Designing a minibinder against a TlpA family protein disulfide reductase

Our target is a TlpA family protein disulfide reductase from the Bacteroidota/Chlorobiota group.

Here is the target sequence: MTLRTLSLPIIALLLAGCGDAKNDKNAPAAGNARYVQNVSHVIEAGPAAGTKAPDFSWYDGNGAKVSLSEVAKDRPVLINFWATWCGPCVREIPDLVALNEEYAAKGALIIGVSVDQDDDALTLVSDFAKEKGMTYPVIIDNGGIAKAYGGIQGIPTTFYVDRNGVIRNTLVGMRDKETFAKEFDAVM

And here is the starting binder, 65 residues long: EEEVLHRIFNPNEDGHYPGKLSPKEMMEKLGVSTLKELFEKMDKFWEENKEEYLKRLEERLKKKQ

Predicted starting complex, target first:
């Protein structure tokens, strides 16, 4: 048996419940929209460098609840807020994919957080992820993650979190791969 | 179609999200039927306009500092 069951533990985008973000009594079933509930830290002015990254959770494609703190334990993390309607965000995706291929081997994690809010967001974001080859977890935010991270005034916005869960830098606006790599190196 | 592509890359024009287009609307207005075709048009537009876009971005970031 030569199976390489590479079970990356999280493909957060695949399945989610319907877009009922104000209620968690209905955990998402397979094929449904994802949402985030019970953000553990709320920072009104946005998390500053030197503060703990707000934790958040979501339901993966099998209905299991997963959190940032669990998947990012002792790992540097790049958190990228984006949307399918954001051209600059979409332009960054190939660079983030290439970065993920390089930095995942070093133990780093990239998480995409989509702020798409339309009724078809799950289908749309899933189709984008497939077509763009987004090999890292992509989550659809119901608004709770963006709020915990300061409300996210513009996208793309990228947070760099070190191994201790501390935000070391935040980049607002599009960046090239070289800049992403430099910032990632700084939190390794 | 150039006007559509400018909106796609400047969704916050006028200081809020009035100009955002869903990907479905993008495809309709650009006359394409697949995401692959949409991305090809966006990629071409980016290559033709990236210097101007990056210049405007740099100016915005300086104002926010």
């Amino acid at each position: 048996m030569t199976l390489r069951t590479l079970s990356l533990p999280i493909i957060a985008l695949l399945l989610a419940g319907c877009g009922d973000a104000k209620n968690d009594k209905n955990a998402p079933a397979a094929g449904n929209a994802r949402y985030v509930q019970n953000v553990s830290h709320v920072i009104e002015a946005g998390p500053a460098a030197g503060t703990k990254a707000p934790d958040f959770s979501w339901y993966d494609g099998n209905g299991a609840k997963v959190s940032l703190s669990e998947v990012a334990k002792d790992r540097p993390v790049l958190i990228n807020f984006w949307a399918t309607w954001c051209g600059p965000c979409v332009r960054e995706i190939p660079d983030l994919v290439a970065l993920n291929e390089e930095y995942a081997a070093k133990g780093a994690l990239i998480i995409g957080v989509s702020v798409d809010q339309d009724d078809d967001a799950l289908t749309l974001v899933s189709d984008f992820a497939k077509e763009k080859g987004m090999t890292y977890p992509v989550i659809i935010d119901n608004g709770g993650i963006a709020k915990a991270y300061g409300g996210i005034q513009g996208i793309p916005t990228t947070f760099y979190v070190d191994r201790n869960g501390v935000i070391r830098n935040t980049l607002v606006g599009m960046r090239d791969k070289e800049t992403f790599a430099k910032e990632f190196d700084a939190v390794m | 179609e150039e006007e559509v592509l400018h909106r796609i890359f400047n969704p916050n024009e006028d200081g809020h999200y009035p100009g955002k287009l869903s990907p479905k609307e993008m495809m309709e207005k650009l006359g394409v039927s697949t995401l692959k075709e949409l991305f090809e048009k966006m990629d071409k537009f980016w290559e033709e306009n990236k210097e101007e876009y990056l210049k405007r971005l740099e100016e915005r970031l300086k104002k926010k500092q």

Every structure and every verdict on binding that follows is a computed prediction, with no experiment behind it.

We begin with L35V, in the binder's third helix. Set against the starting design, our incumbent, its predicted binding is far inferior. The binder's Leu35 rests against the target's Asp127, Phe128 and Glu131. Valine is shorter and less at home in a helix, so it may fail to reach that patch. The variant cannot be placed on the target with any confidence, though, so we have no new contacts to check this against. We keep leucine.

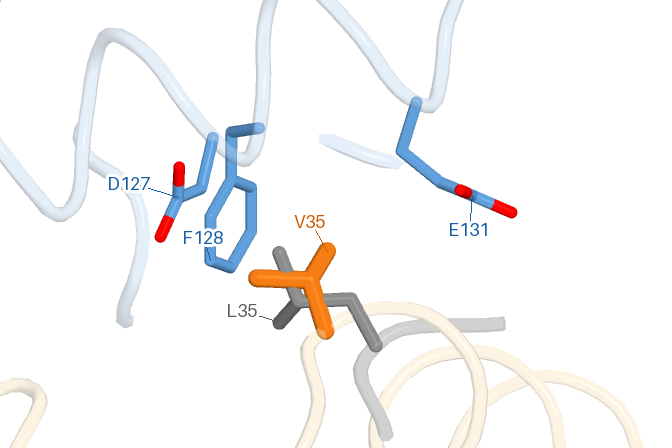
L35V, with the old side chain in gray, the new one in orange, and the target's Asp127, Phe128 and Glu131 in blue. Throughout, dashed lines are the polar contacts of just the one model drawn; the text follows the consensus of the predictions, so the two can differ.

If we make M26Q, in the second helix, the binder is predicted to bind more strongly. Methionine simply leans on the target's Trp85, whereas glutamine offers an amide that hydrogen bonds to that residue's backbone. Contacts also appear from the binder's Pro11, Pro23 and Met42 to the target's Cys86, Trp85 and Gly87, respectively. A directional bond may seat the binder better along this target loop. This design becomes the incumbent.

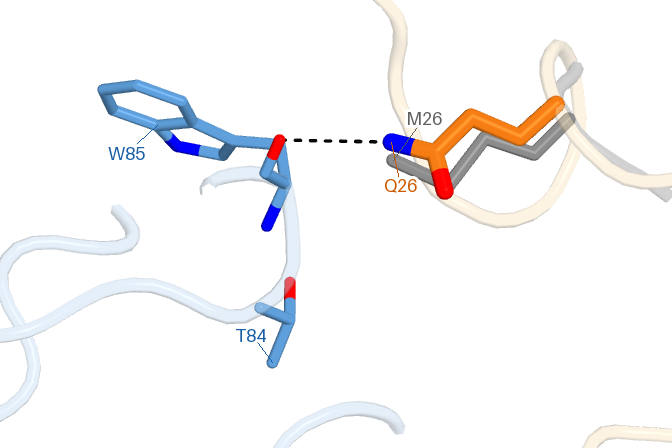
M26Q beside the target's Thr84 and Trp85.

After L21M, the modelled binder holds on about as tightly as the incumbent does. In this binder loop, leucine and methionine alike only graze the target's Trp85, so trading one greasy side chain for the other seems to alter little. Leucine stays.

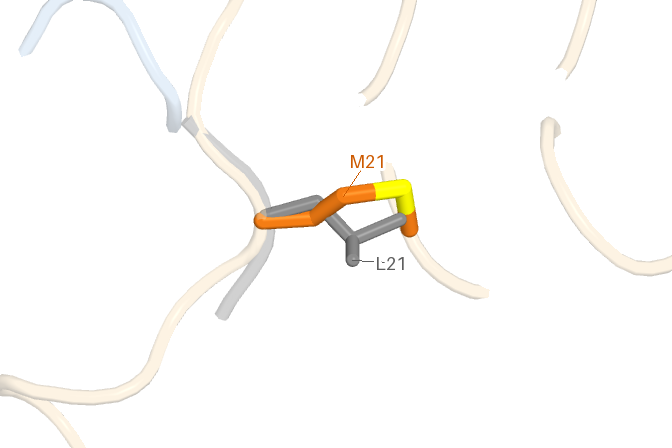
L21M, with no target residue close enough to draw.

The N12K design probably binds as strongly as the incumbent, according to the prediction. The binder's Asn12, in a loop, lies against the target's Gly154 and Ile155 and hydrogen bonds to the Ile155 backbone. Lysine keeps none of this, and the binder's Pro11 and Met42 lose touch with the target's Cys86 and Gly87. The contacts don't explain why that costs nothing. We keep asparagine.

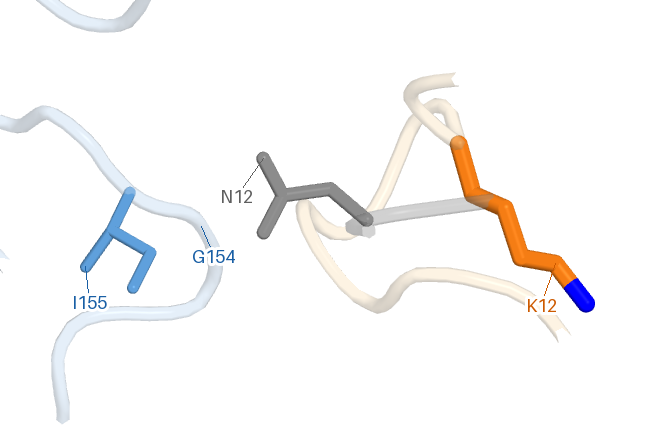
N12K beside the target's Gly154 and Ile155.

L35I is computed to be binding-neutral. Isoleucine covers the target's Asp127 and Phe128, as leucine does in the incumbent, and also reaches the target's Glu131, as does the binder's Lys36. Recall the valine. Both substitutes branch close to the backbone, so side chain size looks a better explanation for that loss than branching. The incumbent stands.

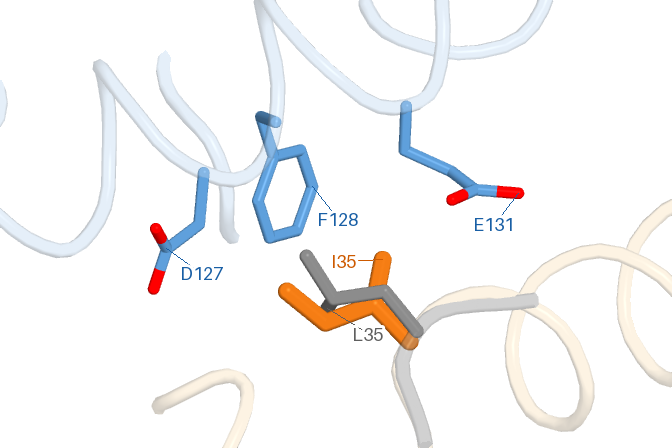
L35I beside the target's Asp127, Phe128 and Glu131.

Now we set L54Y against the incumbent, and its predicted binding is superior. Leucine at this third-helix position has no lasting contact with the target, while the longer tyrosine just brushes the target's Met174 and Arg175. More happens at a distance. The binder's Tyr17 settles against the target's Cys86 and Pro88 and hydrogen bonds to the backbone of its Ile155, while the binder's Pro11 leaves the target's Trp85 and Cys86. The benefit may therefore be partly indirect. We carry Tyr54 forward along with Gln26.

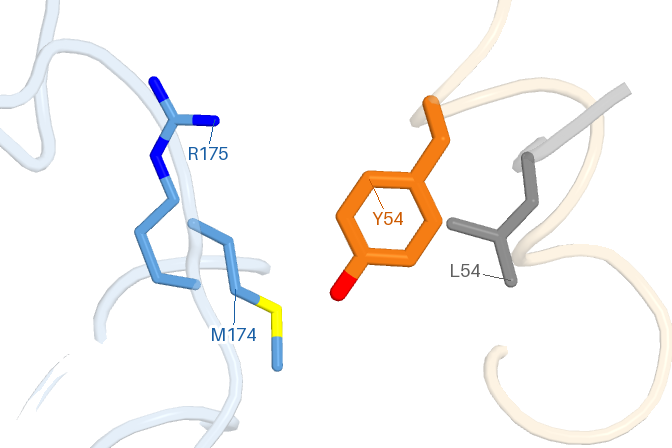
L54Y beside the target's Met174 and Arg175.

If we change this binder by L21Y, it is expected to bind less strongly. Tyrosine only skims the target's Trp85, as leucine does. However, the binder's Tyr17 loses its new hold on the target's Cys86, Pro88 and Ile155, while the binder's Pro11 and Pro18 meet the target's Pro88 and Trp85. The binder loop appears to settle less favorably in this design, and we stay with the incumbent.

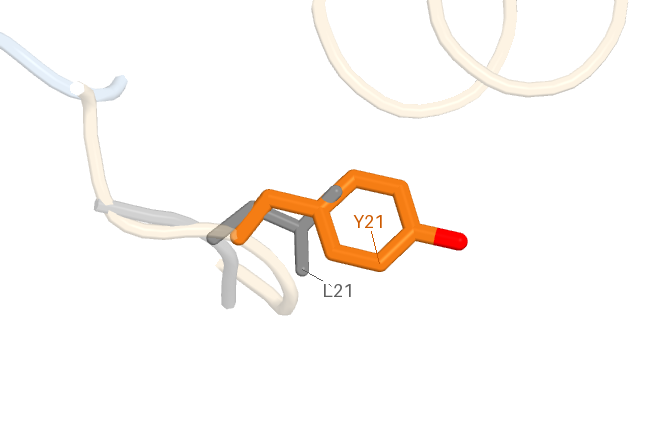
L21Y, with no target residue near enough to show.

After M27K, in the second helix, the predicted grip is about as tight as the incumbent's. Neither methionine nor lysine engages the target in a sustained way, which may be why the added charge is tolerated. The incumbent is unchanged.

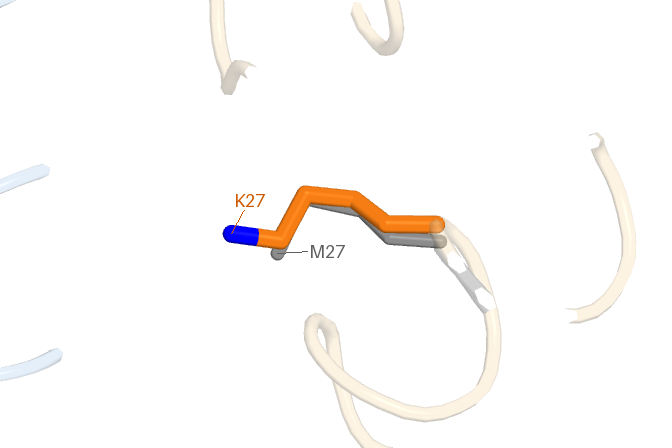
M27K, with no target residue within drawing range.

The D14T design probably binds less strongly, going by the prediction. The binder's Asp14 has a glancing contact with the target's Gln153, which threonine lacks. Again the binder's Tyr17 lets go of the target's Cys86, Pro88 and Ile155, and new contacts from the binder's Pro11 and Asn12 apparently don't compensate. Aspartate may help shape the loop that presents Tyr17, and we retain it.

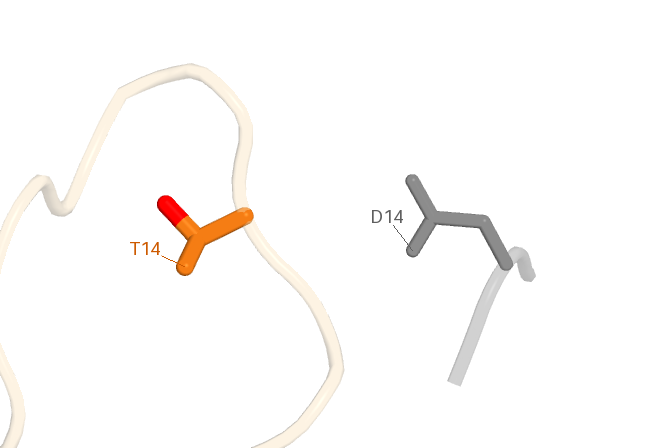
D14T, with the old binder laid onto the new pose and no target residue close enough to draw.

R7Q, in the first helix, is neutral for predicted binding. Neither arginine nor glutamine finds a stable partner on the target, so the positive charge seems dispensable here. We leave arginine in place.

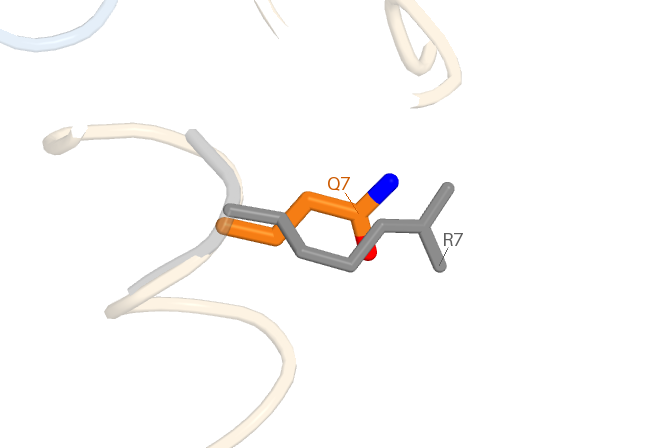
R7Q, with no target residue near enough to appear.

Our next design combines Y17W, F39L, D43S and Y54F. Compared with the incumbent, its computed binding is inferior. The binder's Trp17 lies against the target's Trp85, Val115 and Ile155, but lacks tyrosine's hydrogen bond to the Ile155 backbone. The binder's smaller Leu39 no longer reaches the target's Val90, its Ser43 gives up a salt bridge to the target's Arg91, and its Phe54 brushes only the target's Met174. Any of these could hurt, and we can't apportion the blame. None is kept.

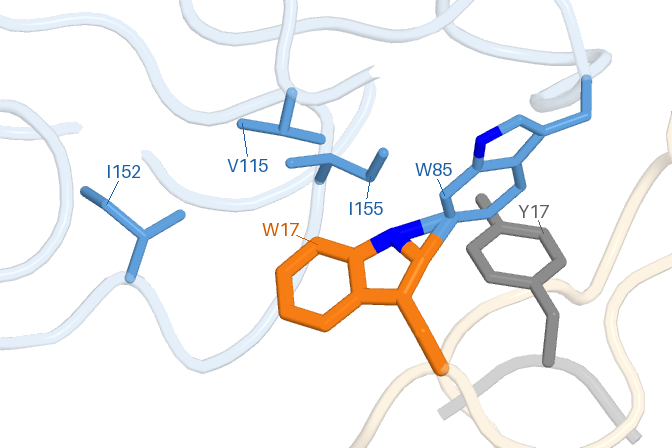
Y17W, with the old binder laid onto the new pose, beside the target's Trp85, Val115, Ile152 and Ile155.

If we make I8F, H16S, E28K and E51D together, the binder is predicted to bind far less strongly. The binder's Phe8 keeps the backbone-to-backbone hydrogen bond with the target's Gly87 and adds packing along the target's Trp85, Cys86 and Gly87. Yet the binder's Gln26 loses its bond to that same loop, perhaps because the ring crowds it. Serine at binder position 16 drops a faint contact with the target's Gln153, while positions 28 and 51 stay off the interface. No single cause is isolated, and the incumbent stands.

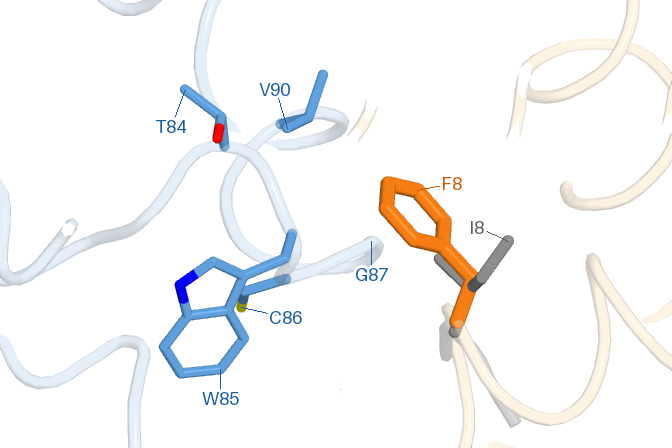
I8F beside the target's Thr84, Trp85, Cys86, Gly87 and Val90.

After N10F, the binder is expected to hold on about as tightly as the incumbent. This loop position makes no persistent contact either way, so the new ring apparently finds nothing on the target to bury itself against. We continue with the incumbent.

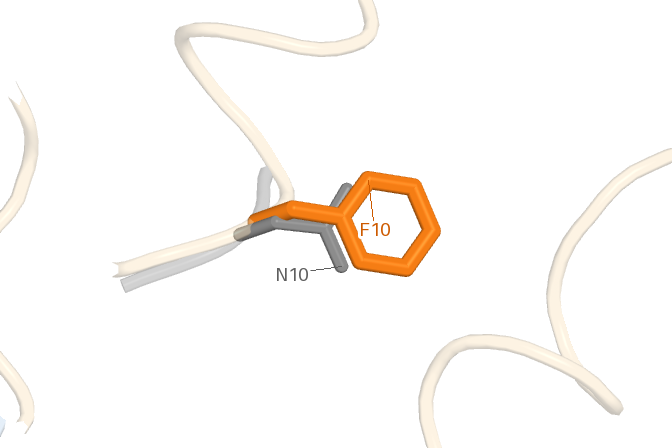
N10F, with no target residue close enough to show.

A design with H16K, Q26W, D43E and Y54I probably binds far less strongly, as modelled. The binder's Trp26 presses on the target's Trp85 and Cys86 but forfeits glutamine's hydrogen bond. Its Glu43 keeps the negative charge yet misses the target's Arg91, which suggests that geometry matters too. Its Lys16 and Ile54 lose the light contacts of their predecessors. The binder's Tyr53 also loses the target's Pro88 and its bond to the Met174 backbone, and the binder's Leu61 leaves the target's Val172. A new salt bridge from the binder's Lys24 to the target's Asp120 doesn't rescue the design. We can't single out one change, and we keep none.

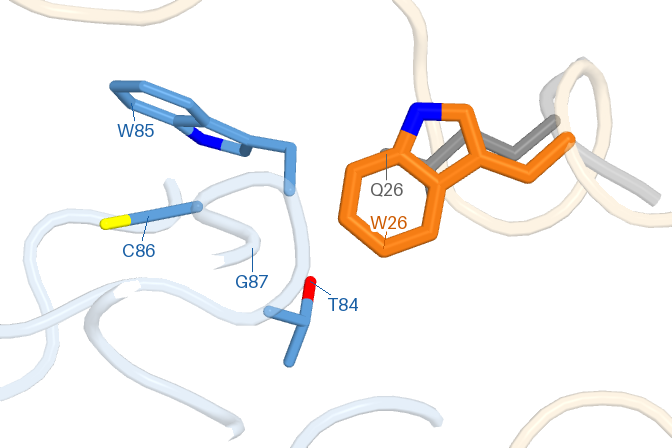
Q26W beside the target's Thr84, Trp85, Cys86 and Gly87.

D43G is a predicted loss for binding. Here we see binder position 43 on its own: aspartate pairs with the target's positively charged Arg91, whereas glycine hardly reaches it. The binder's Tyr17 also loses the target's Cys86, Pro88 and Ile155. The missing salt bridge is a plausible cause, although glycine may also loosen the third helix. Aspartate stays.

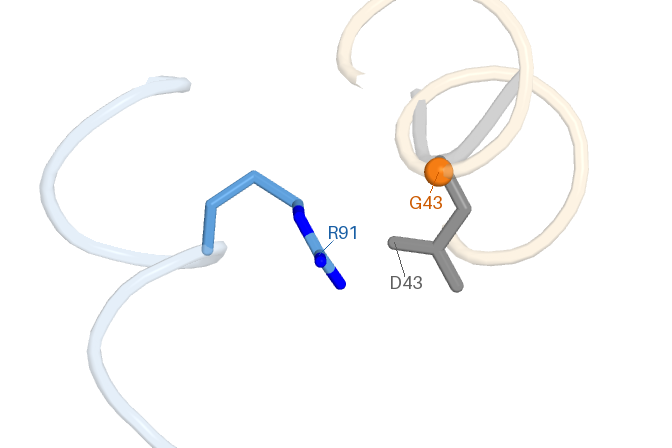
D43G beside the target's Arg91.

Now we set a design with N10F, H16Q, L21Y and M27K against the incumbent, and its predicted binding is superior. The binder's Phe10 and Lys27 remain off the interface, while its Gln16 and Tyr21 only graze the target's Gln153 and Trp85, as the old residues do. The binder's Gln26 moves its hydrogen bond from the backbone of the target's Trp85 to that of Thr84, and the binder's Glu47 loses a salt bridge to the target's Arg91. These contacts don't readily explain the gain. Alone, N10F and M27K are neutral and L21Y is harmful, and H16Q is never tried alone, so the benefit could come from H16Q or from the combination. All four changes are kept.

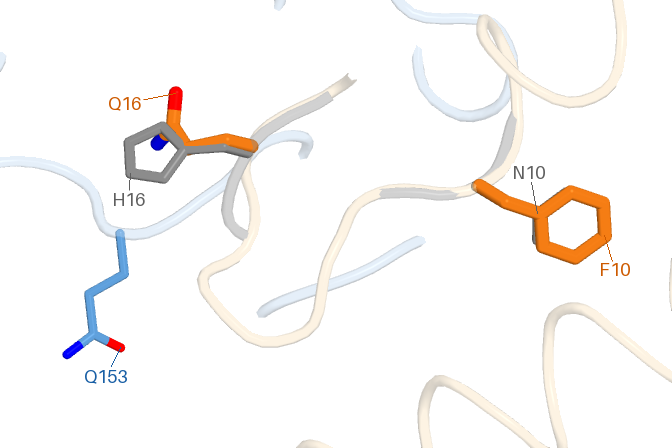
H16Q and N10F, shown with the target's Gln153.

That gives us the best design overall, carrying N10F, H16Q, L21Y, M26Q, M27K and L54Y. Its interface is confidently modelled, and it is predicted to bind far better than the starting design.

Here is its sequence: EEEVLHRIFFPNEDGQYPGKYSPKEQKEKLGVSTLKELFEKMDKFWEENKEEYYKRLEERLKKKQ

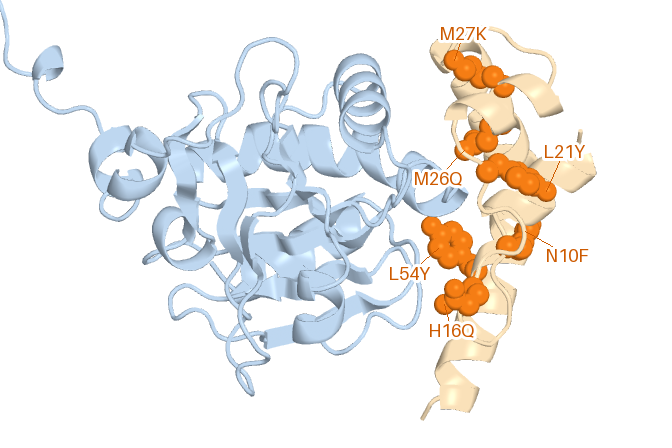
The whole final complex, with the target in pale blue, the binder in pale orange, and side chains that differ from the start as orange spheres.

So what does this target want? Around its exposed stretch from Thr84 to Pro88, the predictions favor packing combined with hydrogen bonds to backbone. That means glutamine at binder position 26 for the target's Thr84 or Trp85, the backbone of the binder's Ile8 for the target's Gly87, and tyrosine at binder position 17, which covers this stretch while bonding to the target's Ile155. They also favor aspartate at binder position 43, facing the target's Arg91.

Much of the remaining modelled interface rests on large hydrophobic and aromatic side chains in the binder's third helix. Leucine or isoleucine at 35 and phenylalanine at 39 cover the patch around the target's Phe128, and the binder's Met42 meets the target's Val90. The binder's Trp46, Tyr53, Leu57 and Leu61 line the target from Val172 to Met174, with tyrosine preferred over leucine at 54, on the rim.

The predictions argue against shrinking binder position 35, giving up Asp43, or dislodging Tyr17, which even changes with little target contact can do. Bulky rings at 8 and 26 are suspect too, although we see them only alongside other changes. And as position 21 shows, a change that is disfavored alone can still belong to a favored combination.